# Fitting a minibinder to a DUF433 protein

Our target was a bacterial DUF433 domain-containing protein, or possibly one domain of it. The site combined helices and loops, with aromatic side chains set among charged and polar ones.

Here is the target: METISPFVQSDPELLGGTPVFRGTRVPVRALLDYLAAGSTVDEFLDHFPTVTREQANGSLGQAMDLLVSHAHSG

And here is the 91-residue starting minibinder: MNMEEIDKIIEEIEKIVEEYAKKYKSELIRFYFDAAIEGGELVLVVIVILLKGEKSKLGGDEEDVKRFHEDLKNFLQKNMPIPIKVFVFLQ

In silico complex, binder last:
Amino acid sequence: METISPFVQSDPELLGGTPVFRGTRVPVRALLDYLAAGSTVDEFLDHFPTVTREQANGSLGQAMDLLVSHAHSG
Amino acid sequence: MNMEEIDKIIEEIEKIVEEYAKKYKSELIRFYFDAAIEGGELVLVVIVILLKGEKSKLGGDEEDVKRFHEDLKNFLQKNMPIPIKVFVFLQ
């Protein structure tokens, strides 16, 4: 598995290595929690102003690309 | 205000969120925060993810969640030294 994302980082010294949007202290899971609750990327960005639209959309796009890739190989 | 002071405030808020969640039978799943400058002032954004009542060990209902949200927001806005926005979601 290649490394990975210009949008996401993990640092053992930050939140125990929890993946965050690069340059922020915001866990990537927060975006998932918002969408799972029926919210939107726009509302997420309003509530997490240190995260950029490029980071949110980019990480979602990469996640979807990975899912599609795994489906083809399976 | 510096990052050390902000971190101390966040730690205090986490404790308050935990206490209020128990008080209103609302099971805390995750707590998030972020900060922004709005109108030249630092504003802290606090996000609380609660487990929906049927799934929760604490058994709280939607009214408990509404009371949790309102009371937490009012407390933090009165007692913290910076503006705070509070958002609550059920999962």

All the structures and changes in binding came from computation, and none from experiment.

At the outset, the binder laid its sheet across the site. On its first strand, Tyr32 reached the target's Asp33, while Asp34 met the target loop running from Phe48 to Thr50. Each round made substitutions in the best design so far, which we'll call the working design.

## The sheet and its edges

Round one put tyrosine in place of Asp34 and asparagine in place of the terminal Gln91, and predicted association with the target deteriorated sharply. The aspartate had hydrogen-bonded to target Thr50, and the glutamine to target Asp33. The variant could not be placed reliably. A bulky ring may have crowded the loop, but either substitution could have contributed.

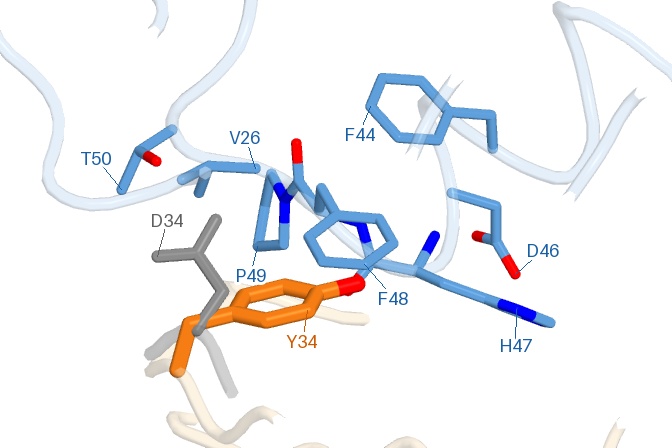
Tyrosine (orange) in place of Asp34 (gray), overlaid on the earlier pose, with target residues including Phe48, Pro49 and Thr50 in blue. Here and below, any dashes link polar atoms that lie close in one sampled model; only those that persist from model to model count as bonds in the text.

With lysine in place of Arg30 and methionine in place of Phe87, binding was expected to fall far below that of the working design. On the first strand, arginine had formed a salt bridge with target Asp33; on the third, phenylalanine had rested against target His47. No dependable pose emerged, so conserving charge and hydrophobicity was apparently not enough.

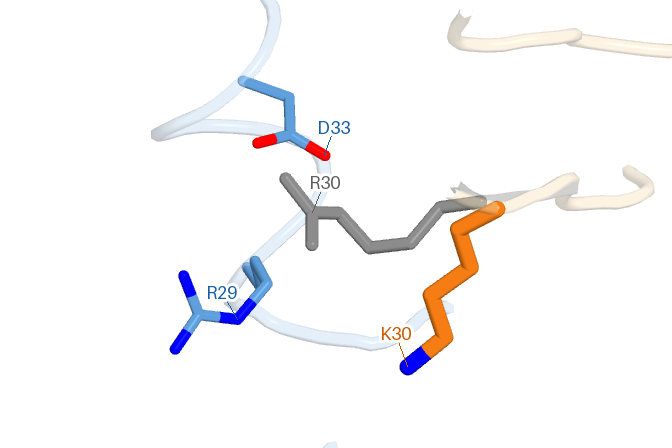
Lysine in place of Arg30, overlaid on the earlier pose beside target Arg29 and Asp33.

Under serine in place of Phe87 and isoleucine in place of Gln91, predicted binding was roughly preserved. Serine only grazed target His47, which binder Ile47 now contacted. The new isoleucine traded a hydrogen bond with target Asp33 for packing against Ala36 and Ala37, and binder Phe89 reached target Glu43. Gains may have balanced losses, and the working design stayed unchanged.

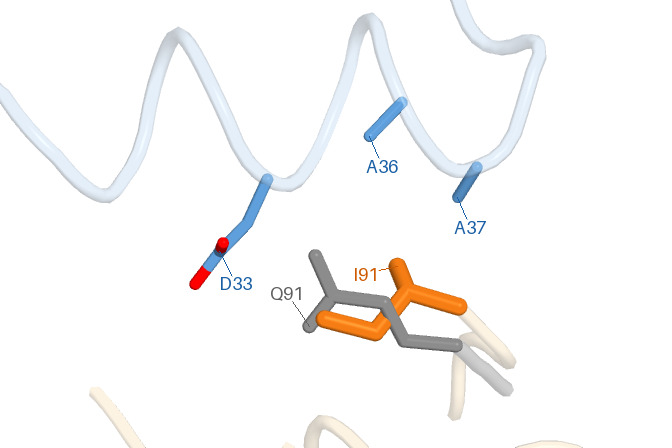
Isoleucine in place of Gln91, with target Asp33, Ala36 and Ala37.

With glutamate in place of Met3, on the first helix, computed affinity stood about level with that of the working design. Methionine had only brushed target Arg25, and glutamate found no lasting partner despite its complementary charge. It was not kept.

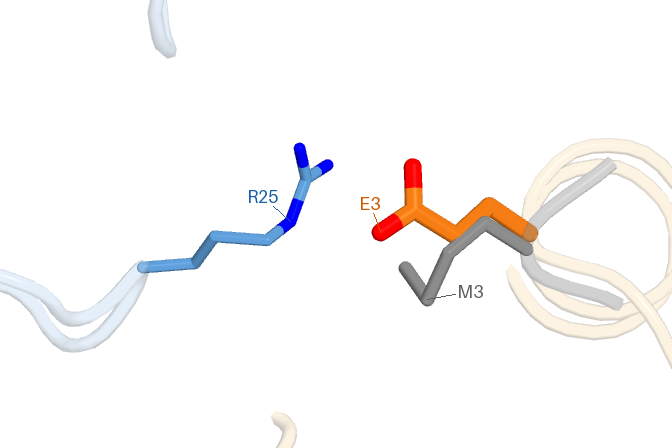
Glutamate in place of Met3, with target Arg25.

## The strands facing the target loop

Round five brought glutamate in place of Asp34 and threonine in place of Ile47, and modelled association deteriorated. The longer acid kept a hydrogen bond to target Thr50 but lost the one to its backbone, along with packing against Val26. On the second strand, threonine hydrogen-bonded to target Tyr34 but gave up Phe48. The salt bridge from binder Asp7 to target Arg25 also disappeared.

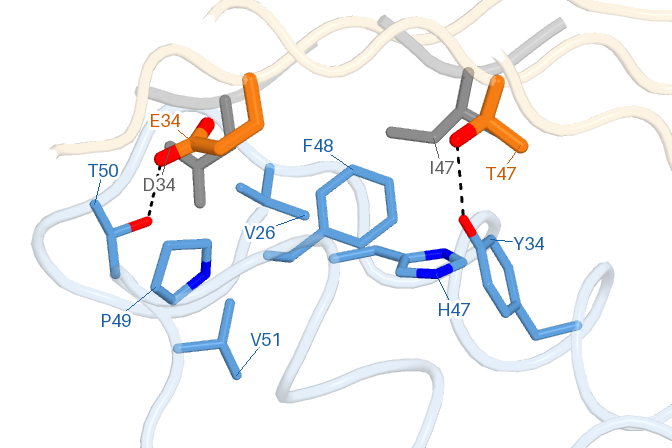
Glutamate in place of Asp34 and threonine in place of Ile47, with target Tyr34, Phe48 and Thr50.

Once tryptophan in place of Arg30 was paired with glutamate in place of Asp34, binding was expected to decrease steeply. There was no trustworthy pose to inspect. Tryptophan cannot make arginine's salt bridge to target Asp33, which may have compounded a poorer fit at the loop.

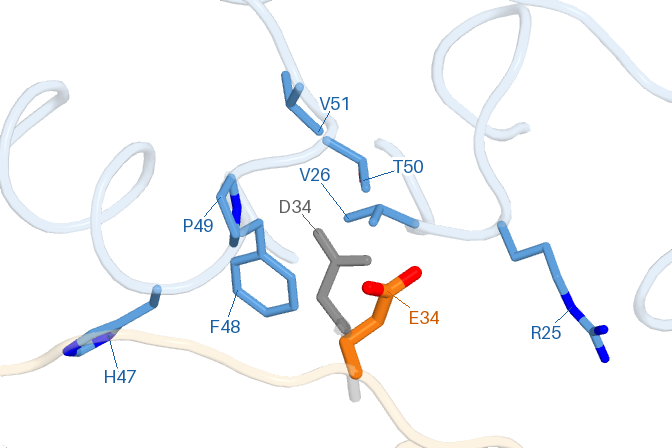
Glutamate in place of Asp34, with target Val26, Phe48 and Thr50.

Predicted binding under glycine in place of Asp34 and methionine in place of Ile47 was severely impaired. The binder's position became uncertain. Glycine left no side chain to offer target Thr50, and flexible methionine may have sat differently against target Tyr34 and Phe48.

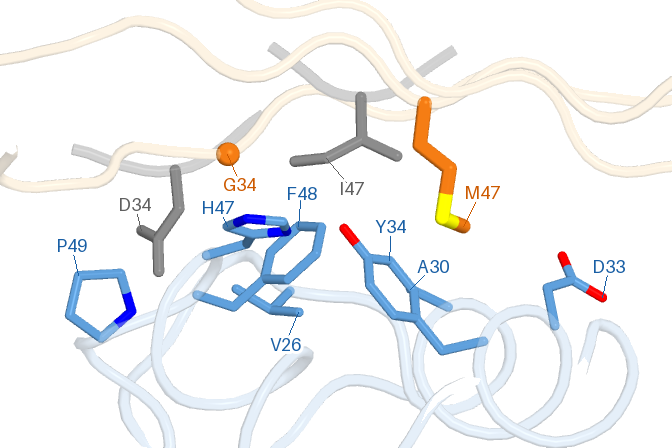
Glycine in place of Asp34 and methionine in place of Ile47, with target Val26, Tyr34 and Phe48.

After glutamate in place of Asp7 and phenylalanine in place of Ala35, computed affinity stood far below that of the working design. The helical aspartate had paired with target Arg25, while the first-strand alanine had scarcely reached target Pro49 and Thr50. Without a reliable new pose, the contacts left the cause unresolved.

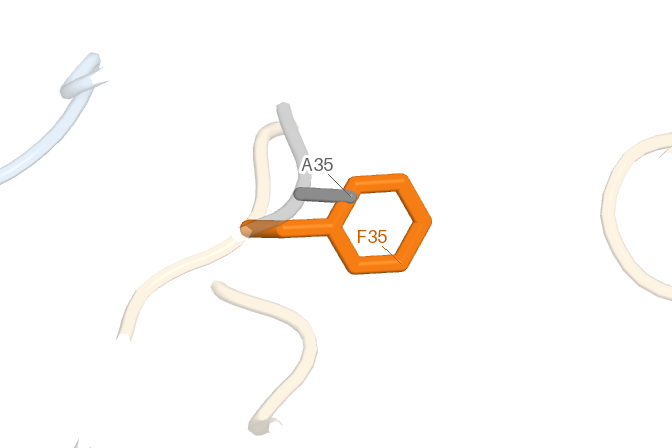
Phenylalanine in place of Ala35, with no target residue near enough to draw.

## Around the target's Asp33, Tyr34 and Phe48

With aspartate in place of Tyr32 and leucine in place of Phe89, association seemed to deteriorate greatly in the prediction. Tyrosine had nestled among target Pro27, Ala30 and Phe48 and hydrogen-bonded to Asp33; phenylalanine had covered target Tyr34 and Ala37. No convincing arrangement remained, plausibly in part because one acid now faced another.

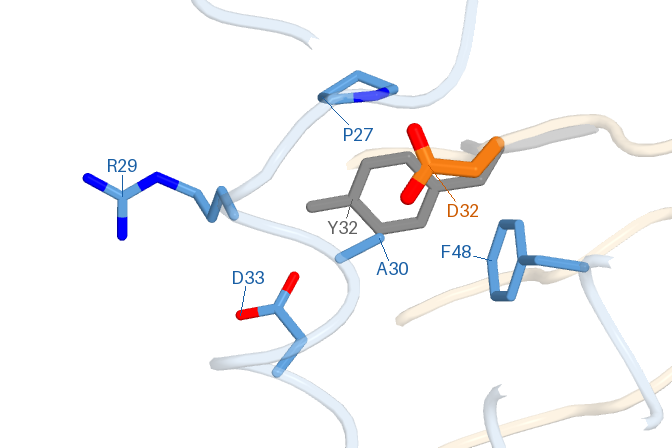
Aspartate in place of Tyr32, overlaid on the earlier pose near target Pro27, Asp33 and Phe48.

Round ten put proline in place of Phe89, and binding was expected to increase. Sitting in the binder's terminal loop, proline kept the contact with target Tyr34 and released Ala37, while binder Gln91 gained packing against target Ala36. Proline's constrained backbone may have helped position the tail. This became the working design.

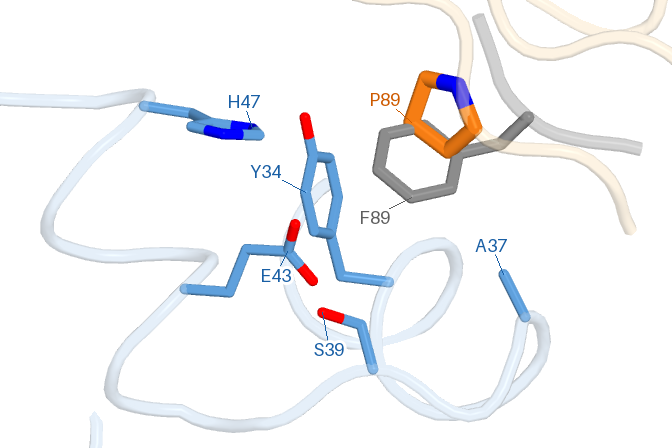
Proline in place of Phe89, with target Tyr34 and Ala37.

Modelled binding under alanine in place of Tyr32 was badly impaired. Of tyrosine's partners on the target, alanine retained only Phe48, and neither it nor binder Gln91 now hydrogen-bonded to target Asp33. This substitution came alone, so we can infer that the large ring and its hydroxyl together supported much of the interface.

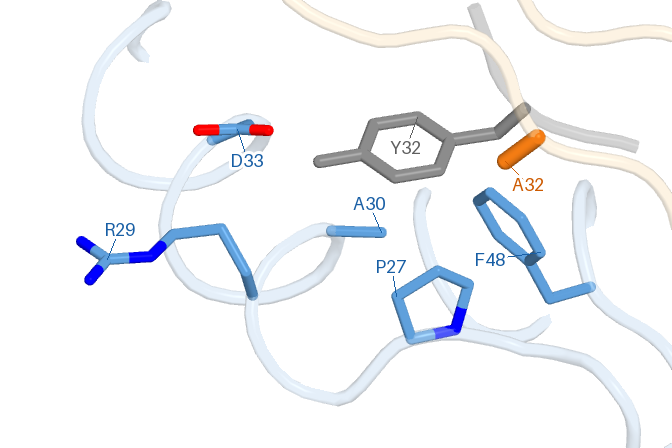
Alanine in place of Tyr32, with target Pro27, Ala30, Asp33 and Phe48.

With valine in place of Asp34, predicted affinity stood far below that of the working design. The complex could not be modelled with confidence. Valine suits a strand, but its side chain cannot hydrogen-bond to target Thr50, a likely reason for the loss.

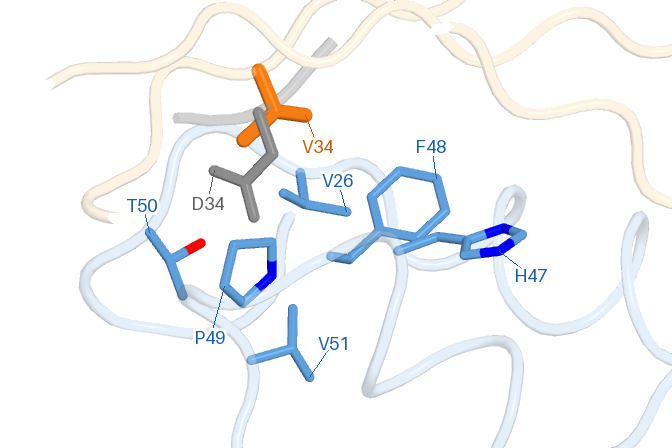
Valine in place of Asp34, overlaid on the earlier pose near target Val26, Phe48 and Thr50.

## Along the target's His47 to Thr50

With phenylalanine in place of Val45 and proline in place of Gly53, computed association improved, and both were carried forward. On the second strand, valine had hardly reached target His47, whereas the larger ring lay against both His47 and Pro49. Binder position 53, in a loop, had no persistent target contact either way. The added packing was a plausible explanation, although a stiffer loop may also have helped.

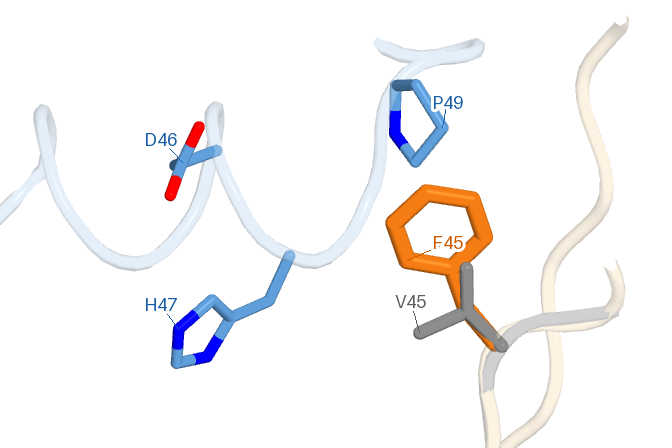
Phenylalanine in place of Val45, with target Asp46, His47 and Pro49.

Given arginine in place of Ile47 and isoleucine in place of Pro89, binding was expected to decrease drastically. Both original residues had touched target Tyr34, and the variant had no well-defined pose. A long, charged side chain may have fitted poorly there, and any benefit of proline's rigidity was gone too.

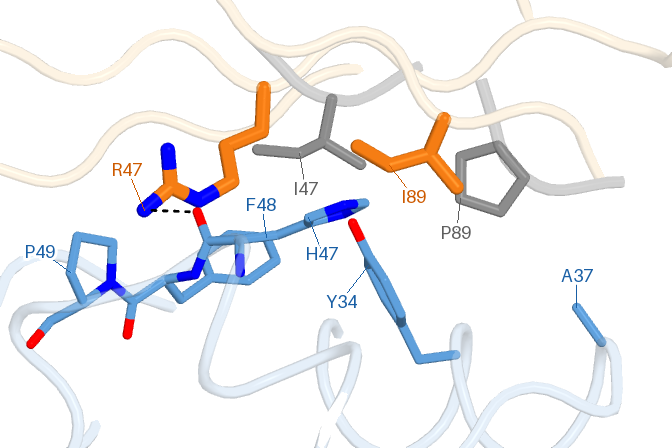
Arginine in place of Ile47 and isoleucine in place of Pro89, with target Tyr34, Ala37 and Phe48.

Under glutamine in place of Phe31 and alanine in place of Ile47, predicted binding was improved, and both joined the working design. Alanine still met target Tyr34 and Phe48, while binder position 31, on the first strand, made no steady contact before or after. The contacts did not explain the gain.

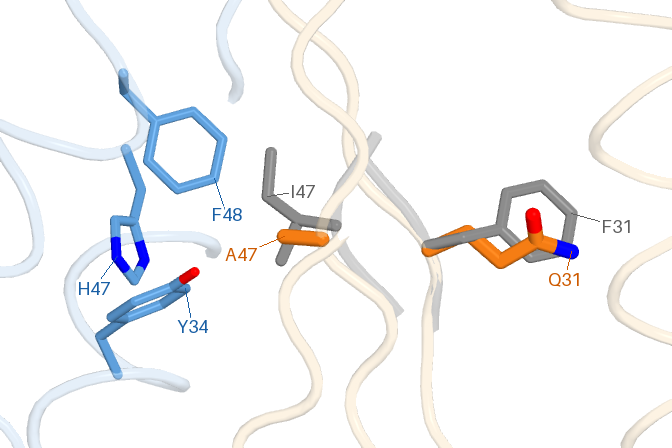
Alanine in place of Ile47 and glutamine in place of Phe31, with target Tyr34, His47 and Phe48.

After asparagine in place of Asp34 and leucine in place of Ala36, both on the first strand, modelled affinity stood below that of the working design. Leucine touched target Pro49, as alanine had. Asparagine kept a hydrogen bond to target Thr50 but lost the backbone bond and its own contact with Pro49, suggesting that an amide only partly replaced the carboxylate.

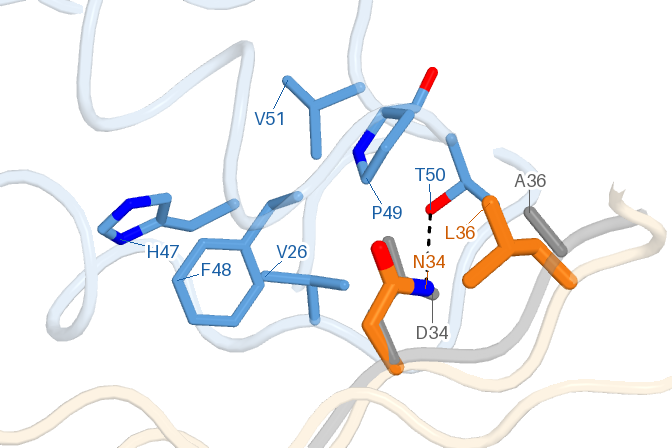
Asparagine in place of Asp34 and leucine in place of Ala36, with target Phe48, Pro49 and Thr50.

With tryptophan in place of Asp34, predicted association deteriorated heavily. The binder shifted, and the ring lay against target His47 and Phe48 with no hydrogen bonds to Thr50. Binder Met3 and Asp7 lost target Arg25, and binder Ala36 lost target Pro49. New contacts from binder Lys52, Pro89 and Leu90 around target Ala37 and Gly38 apparently could not compensate.

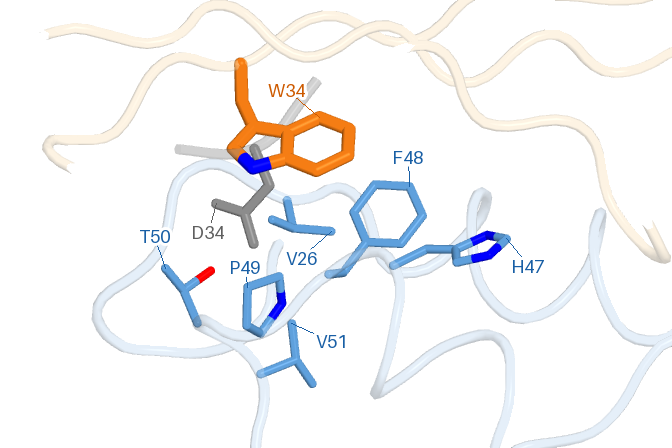
Tryptophan in place of Asp34, with target His47, Phe48 and Thr50.

## The whole interface

The best design came from round fifteen, with predicted binding far better than at the start. It carried glutamine in place of Phe31, phenylalanine in place of Val45, alanine in place of Ile47, and prolines in place of Gly53 and Phe89.

Here is its sequence: MNMEEIDKIIEEIEKIVEEYAKKYKSELIRQYFDAAIEGGELVLFVAVILLKPEKSKLGGDEEDVKRFHEDLKNFLQKNMPIPIKVFVPLQ

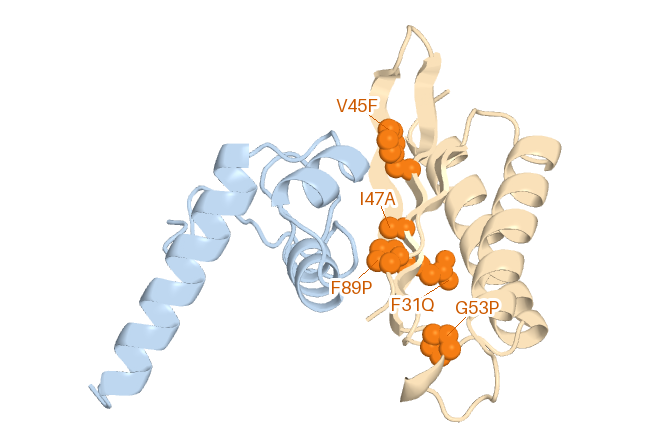
The final complex, with the target pale blue, the binder pale orange and the side chains that differ from the start as orange spheres.

So what did this target want from a binder? Above all, the predictions favored two first-strand residues: tyrosine at 32, packing broadly and hydrogen-bonding to target Asp33, and aspartate at 34, engaging target Thr50 and its backbone. Every variant that replaced either fared worse. The favored designs also kept salt bridges from binder Asp7 and Arg30 to target Arg25 and Asp33, respectively, though neither was tested alone.

Around that center, the predictions favored proline at binder position 89, against target Tyr34. Less certainly, since each came with a second substitution, they favored an aromatic ring at 45, against target His47 and Pro49, and a small nonpolar side chain at 47, against target Tyr34 and Phe48. They argued against shrinking binder Tyr32, against even close relatives of Asp34, and, tentatively, against polar or charged side chains at binder position 47.